The target is a cupin type-2 domain-containing protein from Micromonosporaceae.

Target sequence: MRIMTYPVEQGRDITDFGSSGVKFCPLTRIGRGGVAVMHVAAGGEIGRHPATVDQLFVVVAGRGSVCGHDGVWEPIATGKAAFWAAGEEHTTRADEPLVAVVIEVSQETVANHPAS

Starting minibinder: SIPSKKTMKELFKLFAYFVEERREEVEKLSKKEVMKKAFKFLKENGYKDEDIDFFLKSVIAVSEGHGDGNWDPALEDLWLRLQ

Folding the sequences together gives this model.
Amino acid sequence: MRIMTYPVEQGRDITDFGSSGVKFCPLTRIGRGGVAVMHVAAGGEIGRHPATVDQLFVVVAGRGSVCGHDGVWEPIATGKAAFWAAGEEHTTRADEPLVAVVIEVSQETVANHPAS
Amino acid sequence: SIPSKKTMKELFKLFAYFVEERREEVEKLSKKEVMKKAFKFLKENGYKDEDIDFFLKSVIAVSEGHGDGNWDPALEDLWLRLQ
């Protein structure tokens, strides 16, 4: 067993795509993707960029808004997750300090759930 | 629209060549400056602006997981994602 931490103070600052208030804490790689934690300060933004593989953005604290390829903003908060398909450009904005578990997975794995 | 996997792999090979040919320069430049020079190189090789833009955004997105100044881990990761 190994205990891993993802405190905001140890996160890598993300400034690409006009991002602000974003700290990135990698946890592990899984095949062609992996798991990380993103911290987004209140009023912060993860700027618009493409998903390189299928992605789940699982909000575990706070609230904000997200959008995908159609540019339509949807509210998101604790207990909700956004799914973005590989190639889909997407953006996140935080209203409160937001913490999300980011899961990047291969298309074949995500495409079979929950419809499998 | 999203470039085909074939186009993305072609752009990847050209970008990897660009980095290796200019290794010393690339290690001294900012990420933004590298992307600007890479865009020009890929355009000179006959690719559309839209395809180059999408590709280079994908490079940037993956690179944020690997730290600055050493492109090799980021390129290895992106190549695996393109398979």

Every structure and every effect on binding described here is a computational prediction, not a measurement.

## Trial 1: K57E

The first change was K to E at position 57, in the binder's third helix. Computed binding went down sharply, and the starting sequence remained the working design.

K57 had rested against the target's F17 and P50 and formed a salt bridge with its E89. The variant could not be placed reliably on the target, so its contacts are unknown. Reversing the charge would replace an attraction to E89 with a repulsion, a likely reason for the loss.

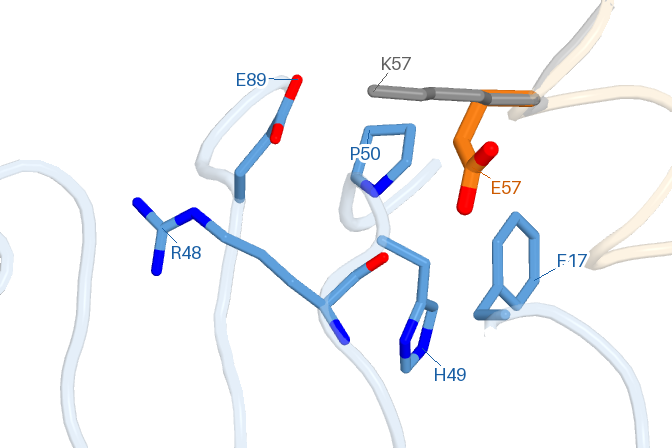
K57E overlaid on the earlier pose near target F17, P50 and E89, with the old side chain in gray, the new one in orange and target residues in blue. Each close-up shows one of several predicted models, with close polar atoms joined by dashes; the discussion ignores those that don't recur across predictions.

## Trial 2: S58Q

Next door, S became Q at position 58. This variant scored far below the working design and was dropped.

The small serine had only grazed the target's P50 and T52, and with glutamine no dependable binding arrangement emerged. Serine had little visible contact to lose, so the contacts leave this result unexplained.

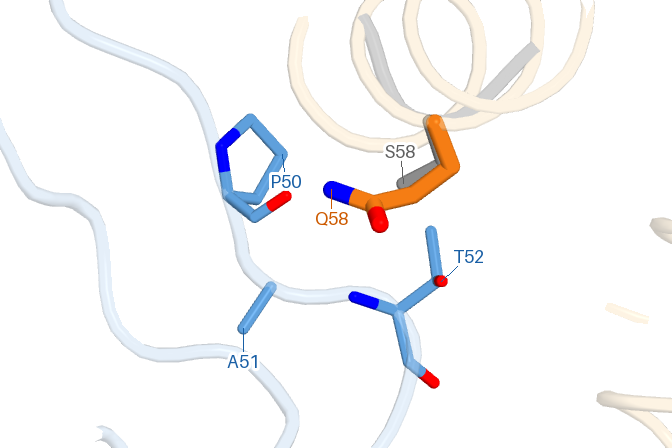
S58Q overlaid on the earlier pose beside target P50, A51 and T52.

## Trial 3: S58Y

The same site was changed from S to Y at position 58. Predicted affinity rose, and this became the working design.

Tyrosine lay against the target's P50, T52 and G87 and made hydrogen bonds to the backbone of A51 and G87. Elsewhere, binder L80 settled against target R32, while binder K31 lost its close fit with target D16 but kept their salt bridge. Tyrosine probably suits these target loops because it combines a flat ring, which can cover a proline, with a hydroxyl that can reach exposed backbone. Glutamine is also longer than serine, so extra reach alone was evidently not enough.

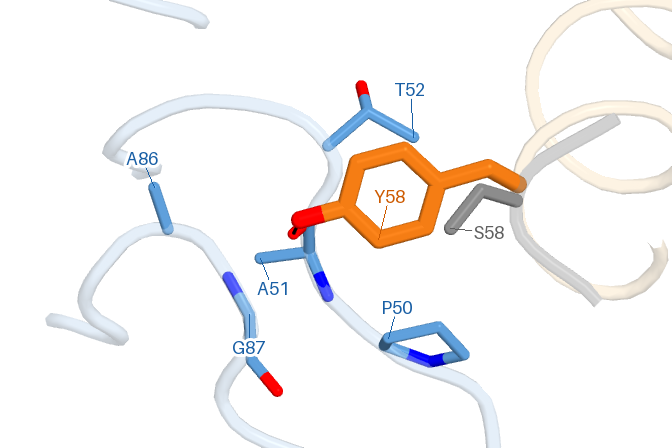
S58Y with target P50, A51, T52, A86 and G87.

## Trial 4: Q83N

At the binder's C-terminus, Q was shortened to N at position 83. The result was expected to be a much weaker binder and was set aside.

Q83 had leaned on the target's R32, whereas asparagine made a backbone hydrogen bond to it. Farther away, binder Y58 lost its contact with target P50 and its bonds to the A51 and G87 backbone, bonding to the T52 backbone instead. That disturbance may have mattered more than the local exchange, though how the last residue caused it is unclear.

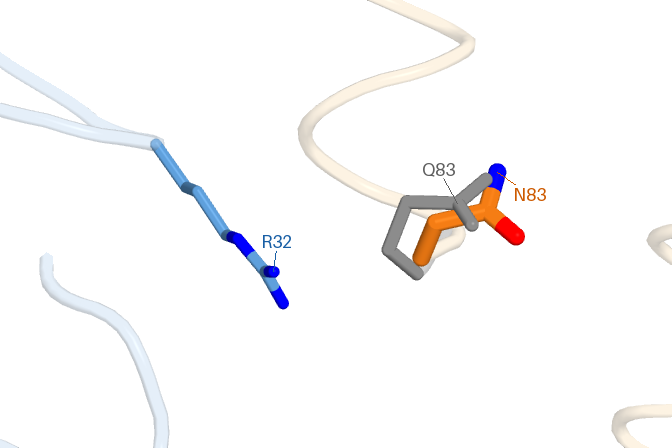
Q83N next to target R32.

## Trial 5: R81K

In the fourth helix, R was replaced by K at position 81. Computed binding went down, so arginine stayed.

R81 had touched the target's V53, hydrogen-bonded to T52 and formed a salt bridge with E104. Lysine lay against T52 and V53 and found the backbone of R32, but made neither of the original polar links. Binder Y58 again traded its A51 and G87 bonds for one to T52, and it lost touch with G87. Positive charge alone seems insufficient here: arginine's broad guanidinium group can bridge partners that lysine's single amine may not span.

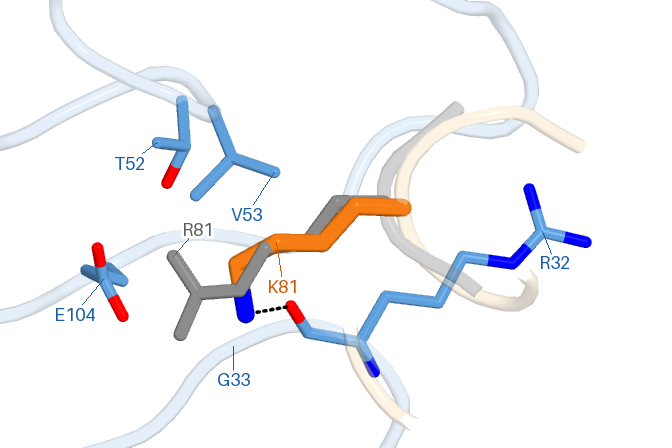
R81K among target R32, G33, T52, V53 and E104.

## Trial 6: K57H

This trial put H in place of K at position 57. Predicted affinity fell steeply, and the change was discarded.

No trustworthy complex was obtained. Histidine is shorter than lysine and mostly uncharged at neutral pH, making it a poor partner for the target's E89. Together with the glutamate result, this suggests that the site needs a long, positive side chain that can run past target F17 and P50 to reach the acid.

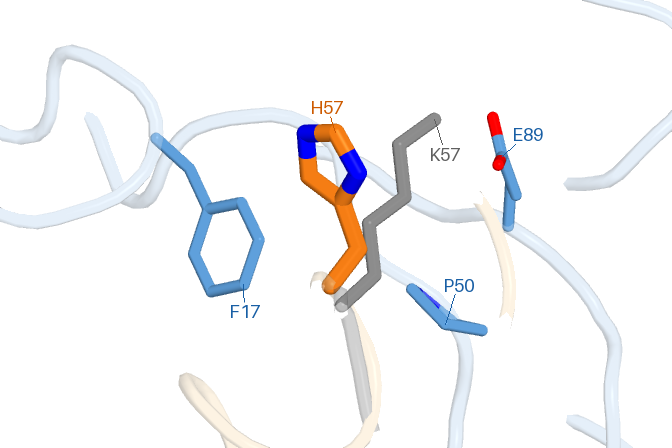
K57H overlaid on the earlier pose near target F17, P50 and E89.

## Trial 7: Q83F

The terminal residue went from Q to F at position 83. The variant scored far below the working design, which kept its glutamine.

An aromatic ring can stack against an arginine such as the target's R32, which Q83 had touched. Here, however, the binder's position became too uncertain to show any such interaction, and the old contact does not explain so large a drop.

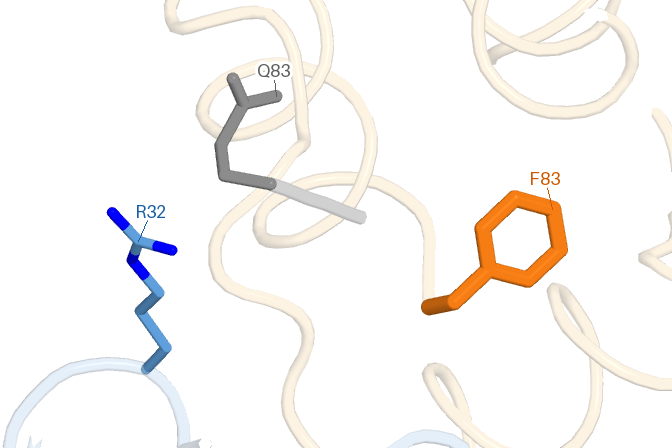
Q83F overlaid on the earlier pose beside target R32.

## Trial 8: K31P

In the second helix, K was changed to P at position 31. This was expected to be a far weaker binder and was not kept.

K31 had supplied a salt bridge to the target's D16, and the variant had no well-defined placement. Proline removes the charge and also lacks the backbone NH used in helical hydrogen bonding. Either the missing salt bridge or a distorted helix could be responsible, and this trial cannot separate them.

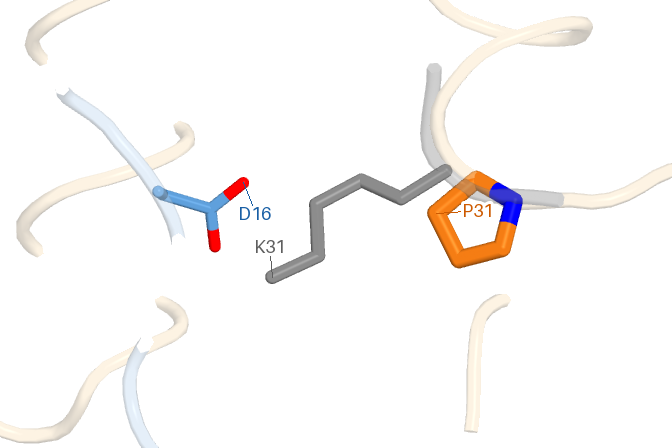
K31P overlaid on the earlier pose near target D16.

## Trial 9: I60M

Back in the third helix, I became M at position 60. Computed binding dropped a long way, leaving the working design as it was.

I60 had fitted against the target's D16 and F17, while the methionine variant gave no credible docking. Both residues are hydrophobic, but isoleucine is branched and fairly rigid, and methionine is long and flexible. The fit beside F17 may depend on shape as well as greasiness.

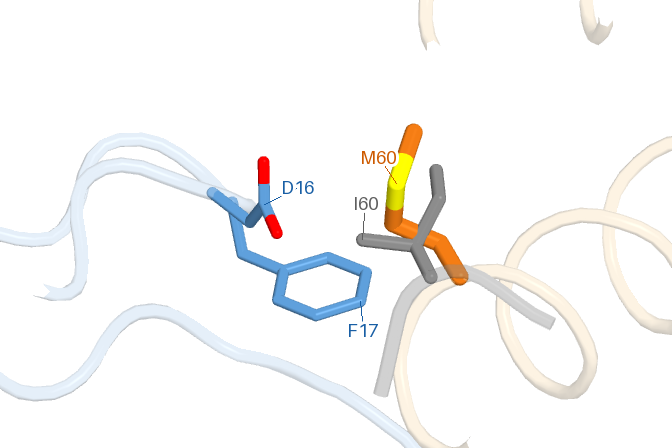
I60M with target D16 and F17.

## Trial 10: Y58W

One aromatic replaced another, Y to W at position 58. Predicted affinity fell, and tyrosine was retained.

Tryptophan still covered the target's P50 and T52, but lost the contact with G87 and the backbone hydrogen bonds to A51 and G87. Binder L80 and Q83 also came away from target R32. The comparison suggests that a ring provides only part of what this site rewards, with tyrosine's well-placed hydroxyl probably adding the rest.

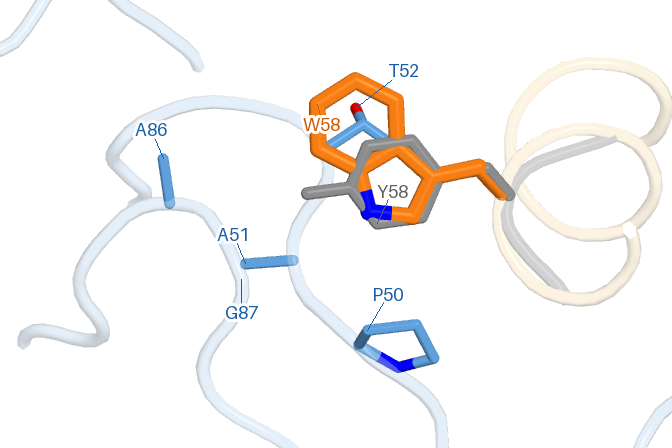
Y58W with target P50, A51, T52, A86 and G87.

## Trial 11: F54W

A turn earlier in that helix, F was enlarged to W at position 54. The design scored far below the working one and went no further.

F54 had nestled against the target's P50 and G87, the same residues that binder Y58 touched. With tryptophan, the complex could not be modelled with confidence. A larger ring may simply not fit in that shared space.

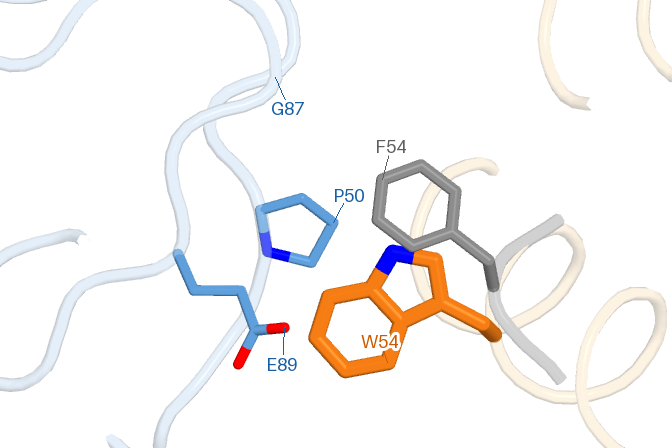
F54W near target P50, G87 and E89.

## Trial 12: Q83L

The next change was Q to L at position 83. Computed binding went down heavily, so glutamine stayed again.

Leucine is close to glutamine in size but has no amide to offer the target's R32, and the variant found no convincing place on the target. Lost polarity cannot be the whole story, since polar asparagine had also fared badly. The sensitivity of this position remained unexplained.

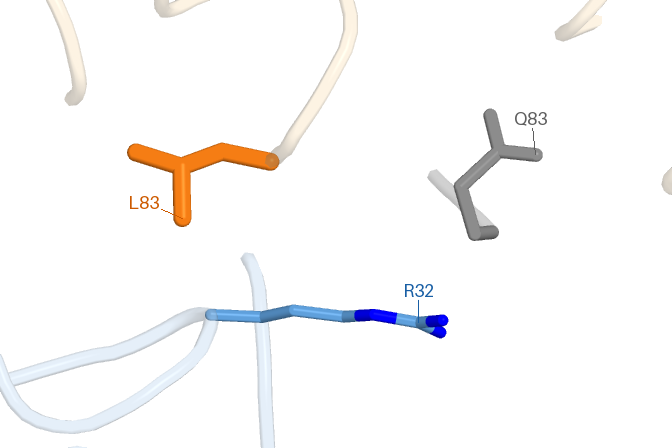
Q83L overlaid on the earlier pose beside target R32.

## Trial 13: I60A

The side chain was trimmed from I to A at position 60. Predicted affinity fell by a wide margin, and the change was rejected.

The binder's placement was again unreliable. Alanine favors helices, but its methyl group is probably too small to replace isoleucine's contact with the target's D16 and F17. With both a smaller and a more flexible residue losing ground, isoleucine's particular shape appeared to matter.

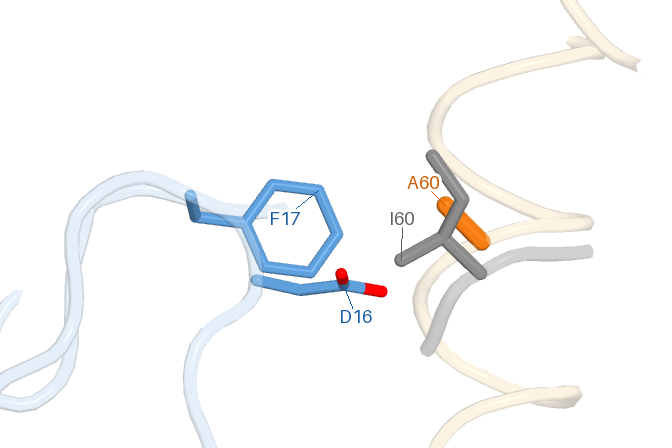
I60A with target D16 and F17.

## Trial 14: G65W

Farther along the third helix, G was changed to W at position 65. The variant was expected to be a much stronger binder and took over as the working design, with Y58 carried along.

Glycine had only brushed the target's R12 and F24. Tryptophan spread across F24, P26, G34, V35, A36 and E104, hydrogen-bonded to E104 and made a backbone hydrogen bond to R12. Binder Y58 also gained contact with target A51, while binder L80 and Q83 drew back from target R32.

The new ring apparently filled a largely nonpolar space over the target's strands that glycine had left empty. An indole suits such a site because it offers a broad hydrophobic face along with an NH that can bond to a nearby acid.

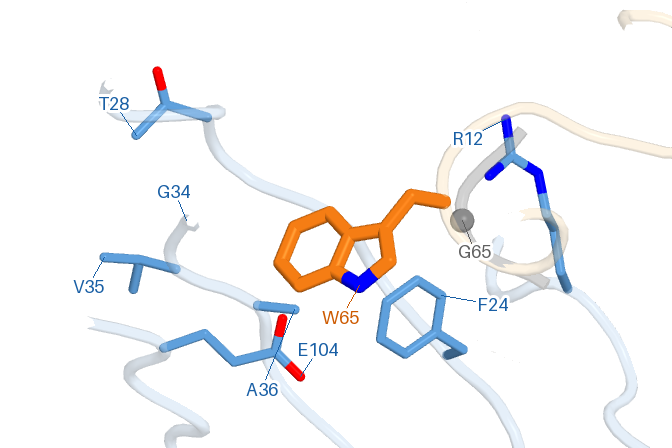
G65W among target R12, F24, T28, G34, V35, A36 and E104.

## Trial 15: E64W

The neighboring residue went from E to W at position 64. This scored above the working design and replaced it.

E64 had touched the target's I14 and D16, which put its negative charge close to that of D16. Tryptophan kept the I14 contact and the backbone hydrogen bond to R12, added contacts with F17, F24 and H49, and hydrogen-bonded to D16. Binder A61 lost its contact with target F17. The gain plausibly came both from turning a repulsion into a hydrogen bond and from placing a ring among the target's aromatic residues.

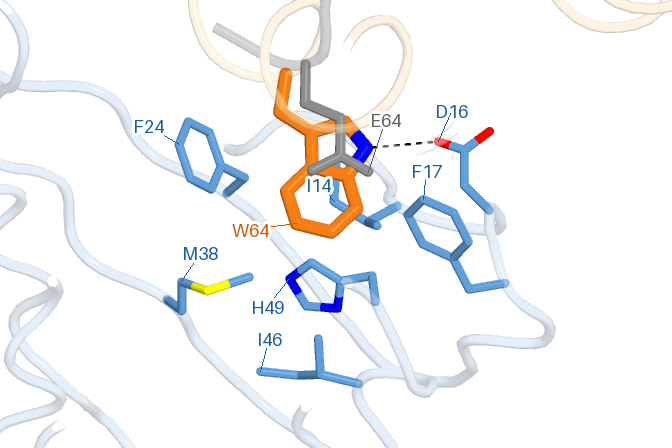
E64W among target I14, D16, F17, F24, M38, I46 and H49.

## Trial 16: L80A

In the fourth helix, L was cut back to A at position 80. Computed binding stayed about the same, and the working design kept its leucine.

By this stage L80 only skimmed the target's R29 and R32, and alanine still skimmed R32. Binder R81 came near the like-charged target R29, with no evident overall cost. The leucine seemed to contribute little to this version of the interface.

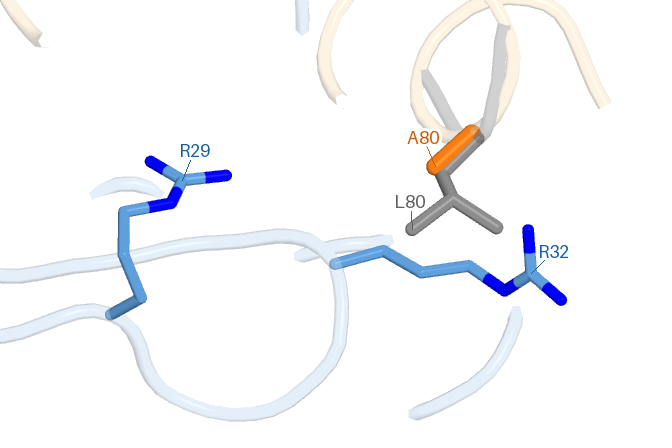
L80A near target R29 and R32.

## Trial 17: Q83Y

The C-terminus was changed from Q to Y at position 83. Predicted affinity fell, and the variant was not adopted.

Glutamine now had only a glancing contact with the target's R32. Tyrosine made a backbone hydrogen bond to that residue, as did binder L80, and binder W65 reached target R29. However, binder Y58 left target P50 and exchanged its bonds to the A51 and G87 backbone for one to T52, just as it had with asparagine at position 83. The added contacts apparently did not make up for that rearrangement.

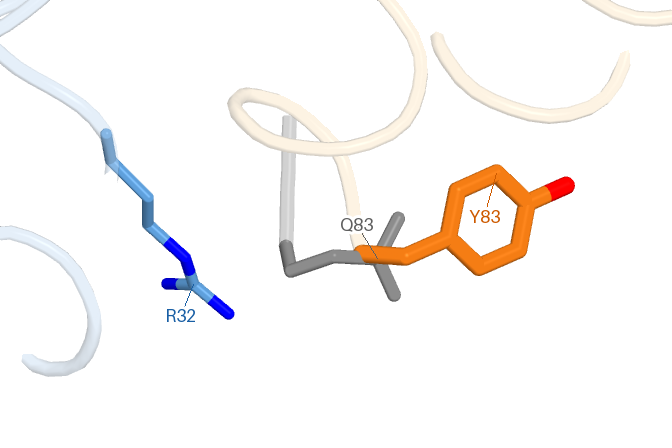
Q83Y next to target R32.

## What this target wants

The best design was the one from trial 15, carrying S to Y at position 58, E to W at position 64 and G to W at position 65. It scored far above the starting design, and its interface was predicted with confidence.

Final sequence: SIPSKKTMKELFKLFAYFVEERREEVEKLSKKEVMKKAFKFLKENGYKDEDIDFFLKYVIAVSWWHGDGNWDPALEDLWLRLQ

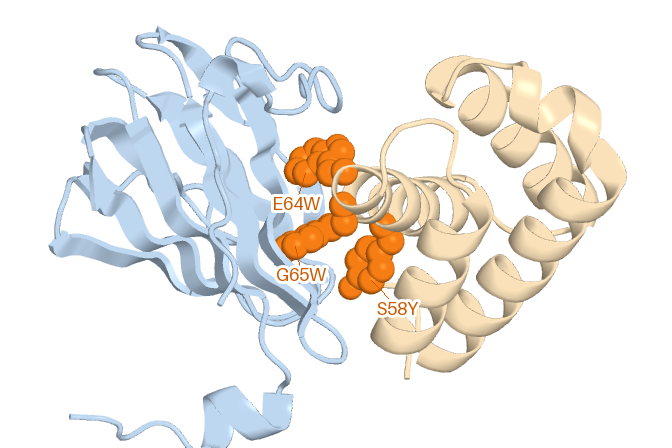
The final complex, with the target in pale blue, the binder in pale orange and the side chains that differ from the start as orange spheres.

The predictions favor an interface carried by the binder's third helix, with aromatic side chains that can also form hydrogen bonds. Tryptophan at 65, the largest predicted gain, covers the target's strands around F24 and bonds to E104. Tryptophan at 64 sits among the target's I14, F17, F24 and H49 and bonds to D16. Tyrosine at 58 covers target P50 and T52 while reaching the backbone of A51 and G87. Beside these, the predictions prefer the close fit of phenylalanine at 54 and isoleucine at 60.

They also favor positive side chains facing the target's acids: binder K57 with E89, R81 with E104 and, less certainly, K31 with D16. The binder's D77 pairs with target R29, although that link was never tested. Position 80 tolerated alanine, while glutamine at 83 scored above every replacement tried, for reasons that remain unclear.

The predictions argue against an acid facing the target's D16 or E89, proline at binder position 31, and the assumption that similar residues are interchangeable at 54, 58, 60 or 81. They also caution against changes that disturb binder Y58, since computed binding went down whenever its hydrogen bonds to the target's A51 and G87 were seen to break.